The starting design is an antibody Fv set against the gntR-type helix-turn-helix domain of NanR, a transcriptional repressor from Enterobacter sp. All structures and binding effects described here are computed predictions, and none was measured.

Target: KKLSDMVEEELEQMIRRQEFAQGEQLPSERELMEFFNVGRPSVREALAALKRKGLVQINNGERARVSMP

Starting design: VH: QVQLVESGGGVVRPGRSLRLSCAASGFTFSDYGMNWVRQAPGKGLEWVAYIFSDEDTKYYRDSVKGRFTISRDDSKNTLYLQMNSLRTEDTAVYYCARQGKEENEDGFGIYGMDVWGLGTTVTVSS VL: DIVMTQSPLSLSVTPGEPASISCRSSQSLTFLPNQHKLDWYLQKPGHSPQLLIYLGSNRFSGVPDRFSGSGSGTEYTLKISRVEAEDVGVYYCMQISLTSSTFGQGTKLEIK

Numbering is sequential along each chain. Binder residues are marked VH or VL, and unmarked residues belong to the target.

CDR-H2 sits against E31, P27 and R63, while CDR-H3 runs along the stretch from E34 to G39. The light chain covers a largely hydrophobic surface, with VL L98 nestled among target M14, F20, P27, L32 and F35. Each mutant is built from and compared with the template, the best design so far.

## VH T57S/N104T

VH T57 packs against E31 and hydrogen-bonds to E31 and R63, while VH N104 bonds to N37. The predicted effect on binding is a probable wash, so the template stays. Both replacements keep the hydrogen bonds, suggesting that small hydroxyl side chains suffice here.

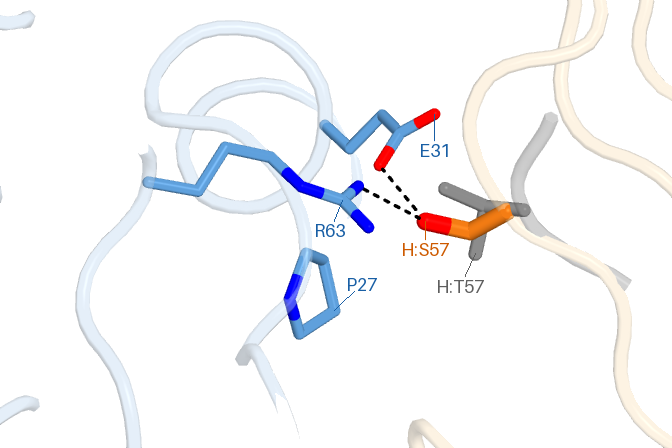
VH T57S near P27, E31 and R63, with the old side chain gray, the new one orange and target residues blue. Each close-up shows one of several predicted models, with close polar atoms joined by dashes; the text goes by what most predictions agree on, which may be fewer bonds.

## VH D106Y and VL K37F

VH D106 touches G39, and VL K37 lies against F35, bonding to its backbone. Under these mutations, predicted affinity goes up sharply, and the mutant becomes the template. VH Y106 spreads across N37, V38 and G39, while VL F37 meets F35 and F36. Both rings plausibly bury more surface than the charged residues did, though their contributions cannot be separated.

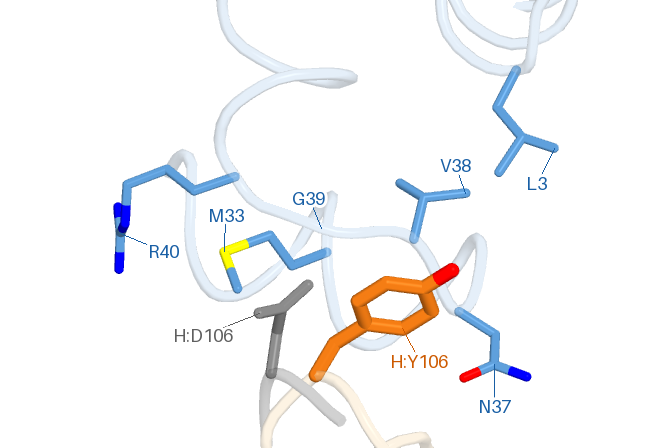
VH D106Y with target L3, M33 and N37 through R40.

## VH D54G/N104S and VL I96S

VH D54 grazes S28 and R63, VH N104 bonds to N37, and VL I96 brushes F35. The computed binding call is a slight gain, and all three mutations carry forward. VH G54 just reaches R30, and both serines keep their predecessors' contacts. VH S53 adds a backbone hydrogen bond to R30 and VH Y59 meets P27, so CDR-H2 may settle better, but no single mutation can be credited.

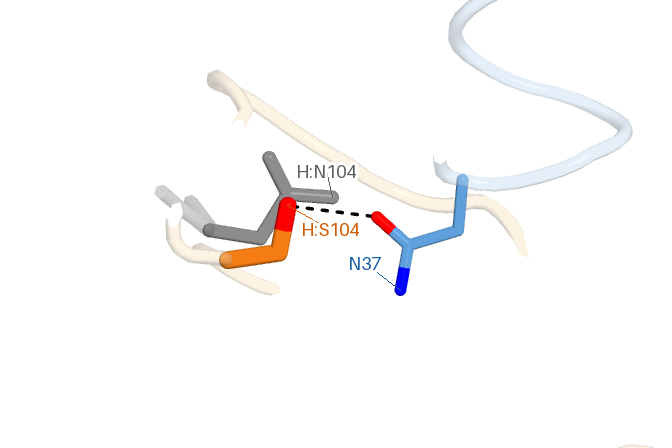
VH N104S beside target N37.

## VH F108T

VH F108 only skims M33, E34 and N37. With threonine, the binder is predicted to be comparable to the template, which is retained. A hydrogen bond to E34 appears, perhaps merely replacing one to water.

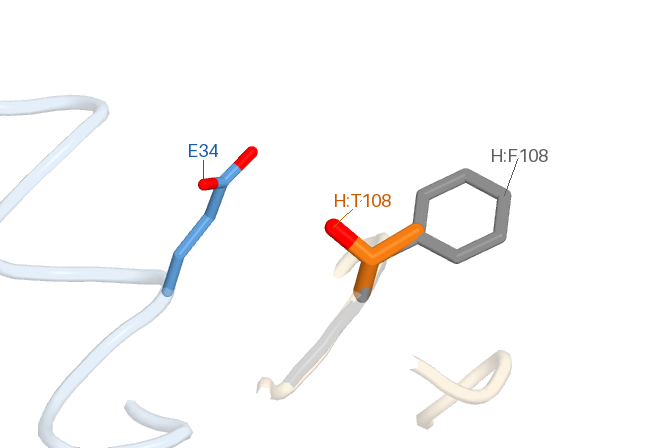
VH F108T beside target E34.

## VL L32N/F37M

VL L32 rests on L3, and VL F37 on F35 and F36. The prediction for this pair is a probable impairment, and it is dropped. VL N32 shifts to M6, and VL M37 holds only F35. Either the amide on a nonpolar patch or the missing ring could be responsible.

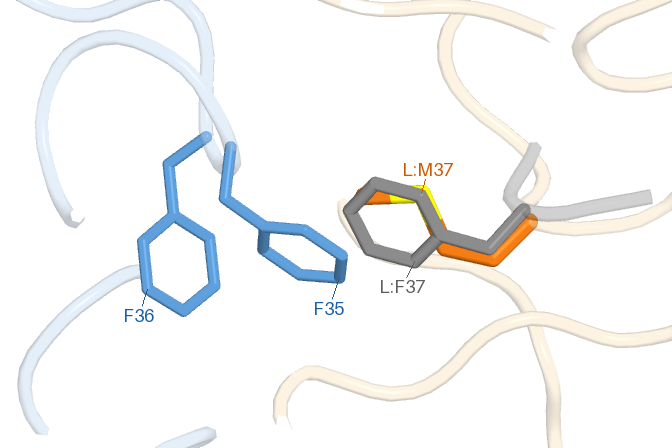
VL F37M with target F35 and F36.

## VH Y106M/F108I and VL F31L

VH Y106 covers N37 through G39, VH F108 skims M33, E34 and N37, and VL F31 now lies among M6, V7, F36 and V38. Modelled affinity goes down, leaving the template unchanged. Both new VH residues make only glancing contact, VL L31 moves to E10 and F35, and VL F37 loses F36. Thinner aromatic packing on either chain is a likely cause.

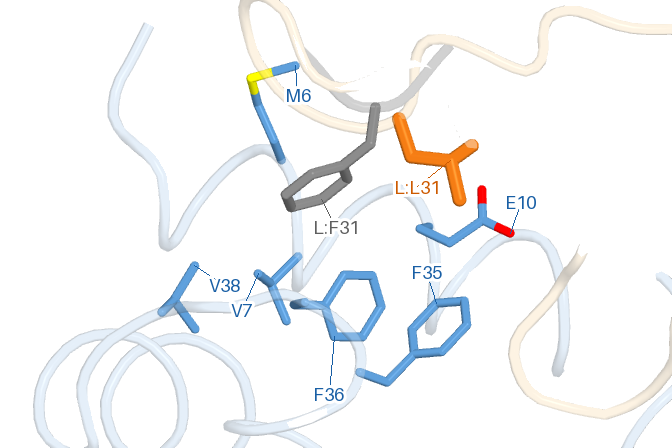
VL F31L among target M6, V7, E10, F35, F36 and V38.

## VL Q27W/F31M

VL Q27 lightly touches R17 and E19, while VL F31 occupies its hydrophobic patch. The predicted binding call is a loss, and neither mutation is kept. VL W27 hardly reaches R17, and VL M31 moves to E10 and F35 as leucine did. The repeated shift suggests that flexible side chains fit this patch less well, although the tryptophan may share the blame.

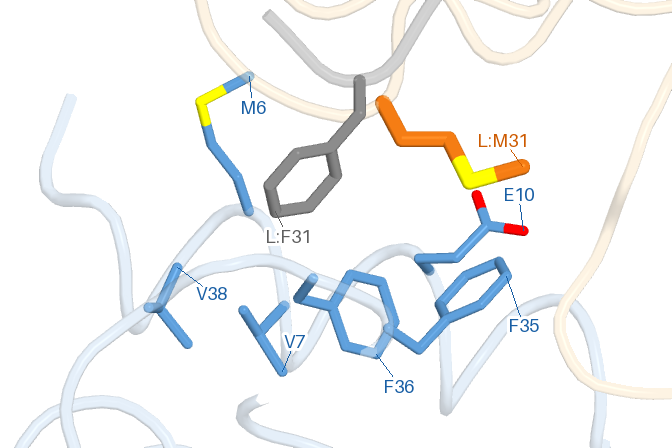
VL F31M among target M6, V7, E10, F35, F36 and V38.

## VH I110Y and VL S96L

VH I110 packs against E34 and F35 and forms a backbone-to-backbone hydrogen bond with E34; VL S96 brushes F35. This binder is expected to match the template, which stays. VH Y110 preserves those contacts and VL L96 presses on F35. A backbone bond needs no particular side chain, which may explain the tolerance.

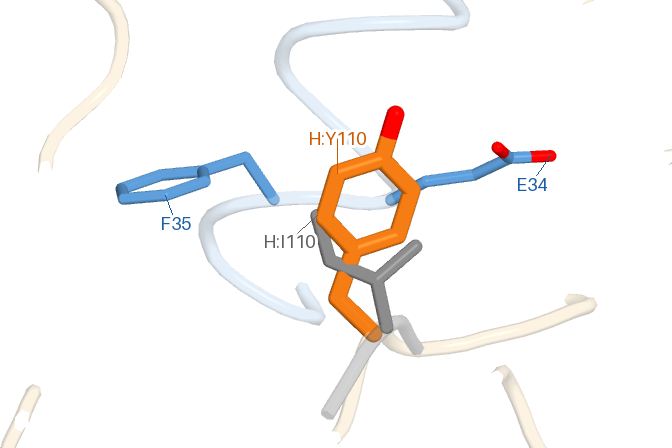
VH I110Y with target E34 and F35.

## VH F108T and VL S96H

VH F108 sits loosely by M33, E34 and N37, and VL S96 by F35. The modelled result is a probable wash, and the template stands. VH T108 again bonds to E34, and VL H96 packs against F35, but these added contacts apparently matter little.

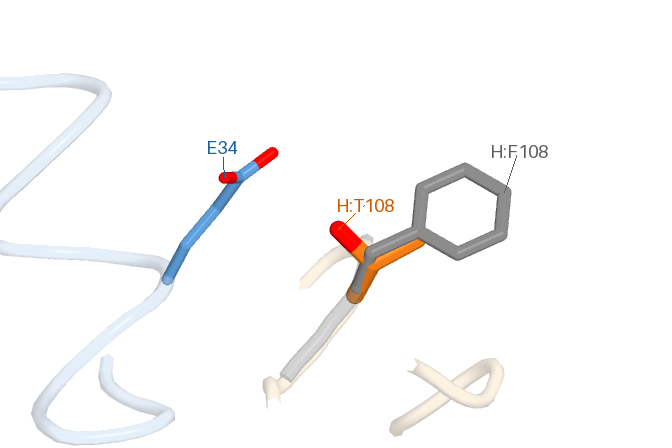
VH F108T next to target E34.

## VL L32T

VL L32 contacts L3. Under this single mutation, predicted affinity goes down steeply, and leucine is retained. The mutant cannot be placed reliably on the target, so contacts offer no explanation. Possibly the shorter, β-branched threonine loses hydrophobic reach or distorts CDR-L1.

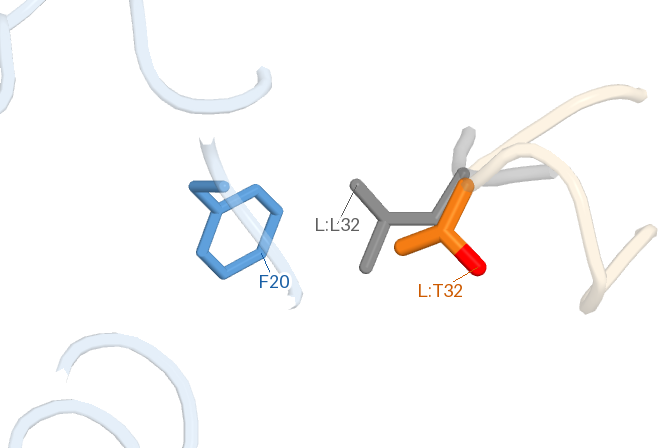
VL L32T with target F20, the old binder overlaid on the new pose.

## VL F31V/S96I/T99R

VL F31 contacts M6, V7, F36 and V38, and VL S96 grazes F35. VL T99 touches M14 and F20 and hydrogen-bonds to E19. The computed binding call is no change, so the template remains. VL V31 contacts E10 and F36, VL I96 stays marginal, and VL F37 loses F36. VL R99 keeps threonine's packing, bonds to the E19 backbone and forms a salt bridge with E24. These gains may offset the missing ring, but neither effect is isolated.

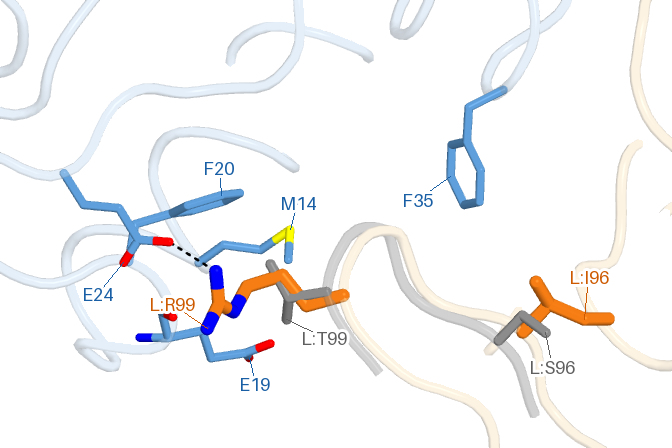
VL S96I/T99R with target M14, E19, F20, E24 and F35.

## VH F108N

VH F108 lies at the fringe of M33, E34 and N37. The asparagine mutant is predicted to bind comparably and is not adopted. It skims E34 and N37, consistent with a position that contributes little.

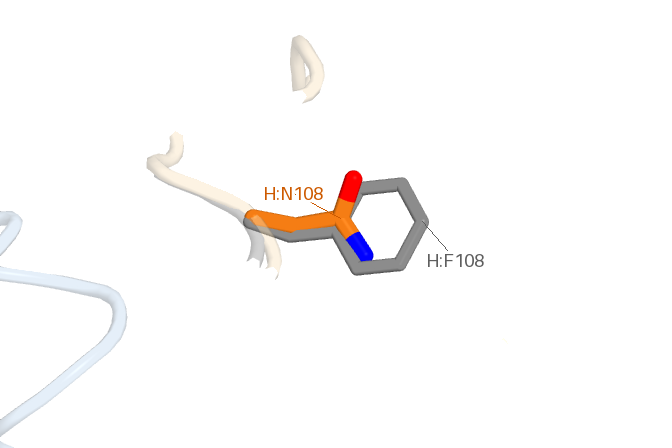
VH F108N, with no target residue close enough to draw.

## VL T99L

VL T99 combines packing against M14 and F20 with a hydrogen bond to E19. The prediction for leucine is a probable large impairment, so threonine stays. No trustworthy pose emerges to explain it. Since arginine is accommodated, albeit with other mutations, lost polarity or unsuitable shape seems likelier than size alone.

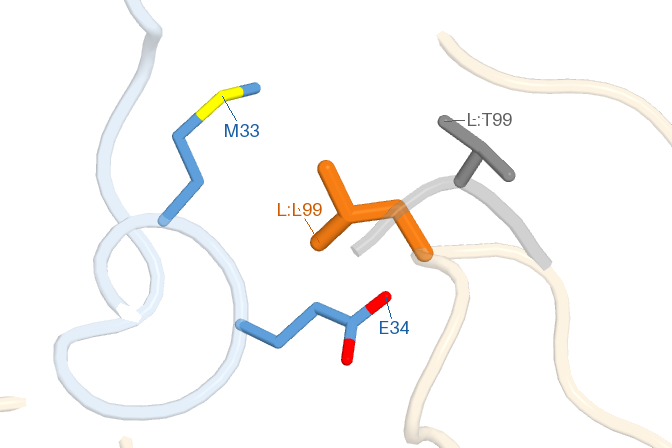
VL T99L with target M33 and E34, the old binder overlaid on the new pose.

## VH D56G

VH D56 just touches E31. Predicted affinity goes up slightly, and this mutant becomes the template. VH G56 and VH T57 both gain backbone hydrogen bonds to E31. Removing a carboxylate near the glutamate, or adding flexibility, probably lets the loop approach more closely.

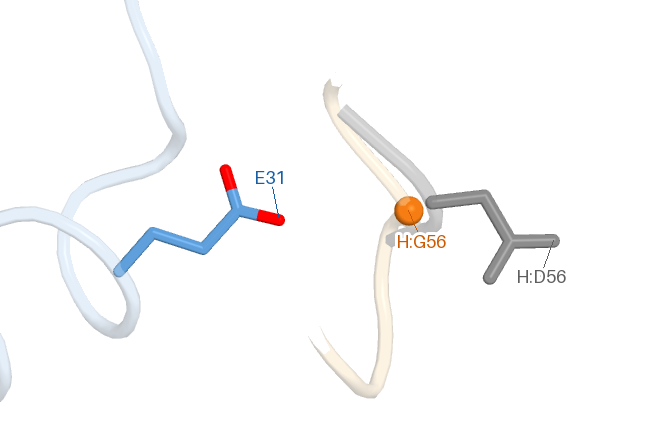
VH D56G beside target E31.

## VL Q35R

VL Q35 hydrogen-bonds to the F36 backbone. The modelled binding call is no change, and glutamine stays. Arginine adds a bond to the F35 backbone and packs against N37, but VH E55 loses its hold on S28, perhaps cancelling the benefit.

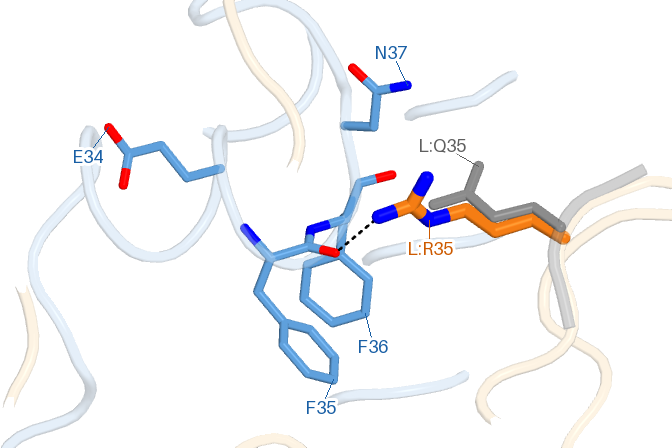
VL Q35R with target E34 through N37.

## VH T57S/S104T and VL F37M

VH T57 touches P27 and bonds to E31 and R63, VH S104 bonds to N37, and VL F37 spans F35 and F36. This binder is predicted to be weaker than the template and is set aside. The new VH residues keep their hydrogen bonds, though VH S57 leaves P27, and VL M37 again misses F36. Because VH S57 and VH T104 are tolerated in the starting design, the lost ring is the likeliest cause.

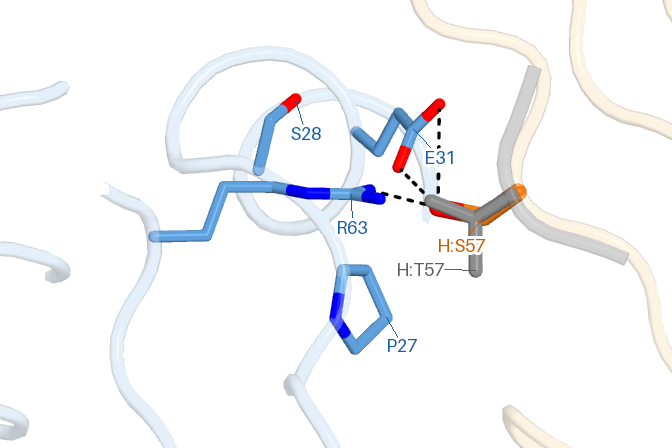
VH T57S with target P27, S28, E31 and R63.

## What the target wants

The best design carries VH D54G/D56G/N104S/D106Y and VL K37F/I96S. It is predicted to bind far better than the start, with a confidently modelled interface.

Final design: VH: QVQLVESGGGVVRPGRSLRLSCAASGFTFSDYGMNWVRQAPGKGLEWVAYIFSGEGTKYYRDSVKGRFTISRDDSKNTLYLQMNSLRTEDTAVYYCARQGKEESEYGFGIYGMDVWGLGTTVTVSS VL: DIVMTQSPLSLSVTPGEPASISCRSSQSLTFLPNQHFLDWYLQKPGHSPQLLIYLGSNRFSGVPDRFSGSGSGTEYTLKISRVEAEDVGVYYCMQSSLTSSTFGQGTKLEIK

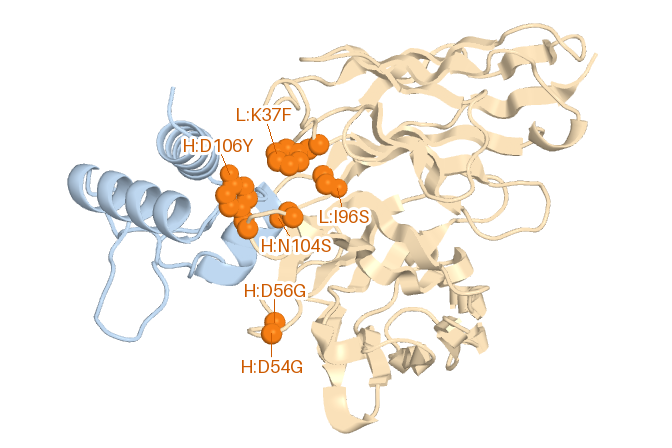
The final complex, with the target pale blue, the binder pale orange and side chains that differ from the start as orange spheres.

The predictions favor aromatic cover around target F35 through G39, supplied by VL F37 and VH Y106, which arrive together in the largest gain, and probably by VL F31. They also favor leucine at VL 32, against L3, and a residue at VL 99 that can both pack and hydrogen-bond. VL L98 appears central to the hydrophobic interface, though it is never varied.

Around E31, the favored loop has glycines at VH 54 and 56 and a hydroxyl at VH 57. A small polar residue at VH 104 serves N37, and VH 110 holds E34 through its backbone. Substitutions at VH 108 and added bulk at VL 96 bring no evident benefit. The predictions argue most strongly against VL L32T and VL T99L, and more tentatively against trading the rings at VL 31, VL 37 and VH 106 for flexible aliphatic side chains.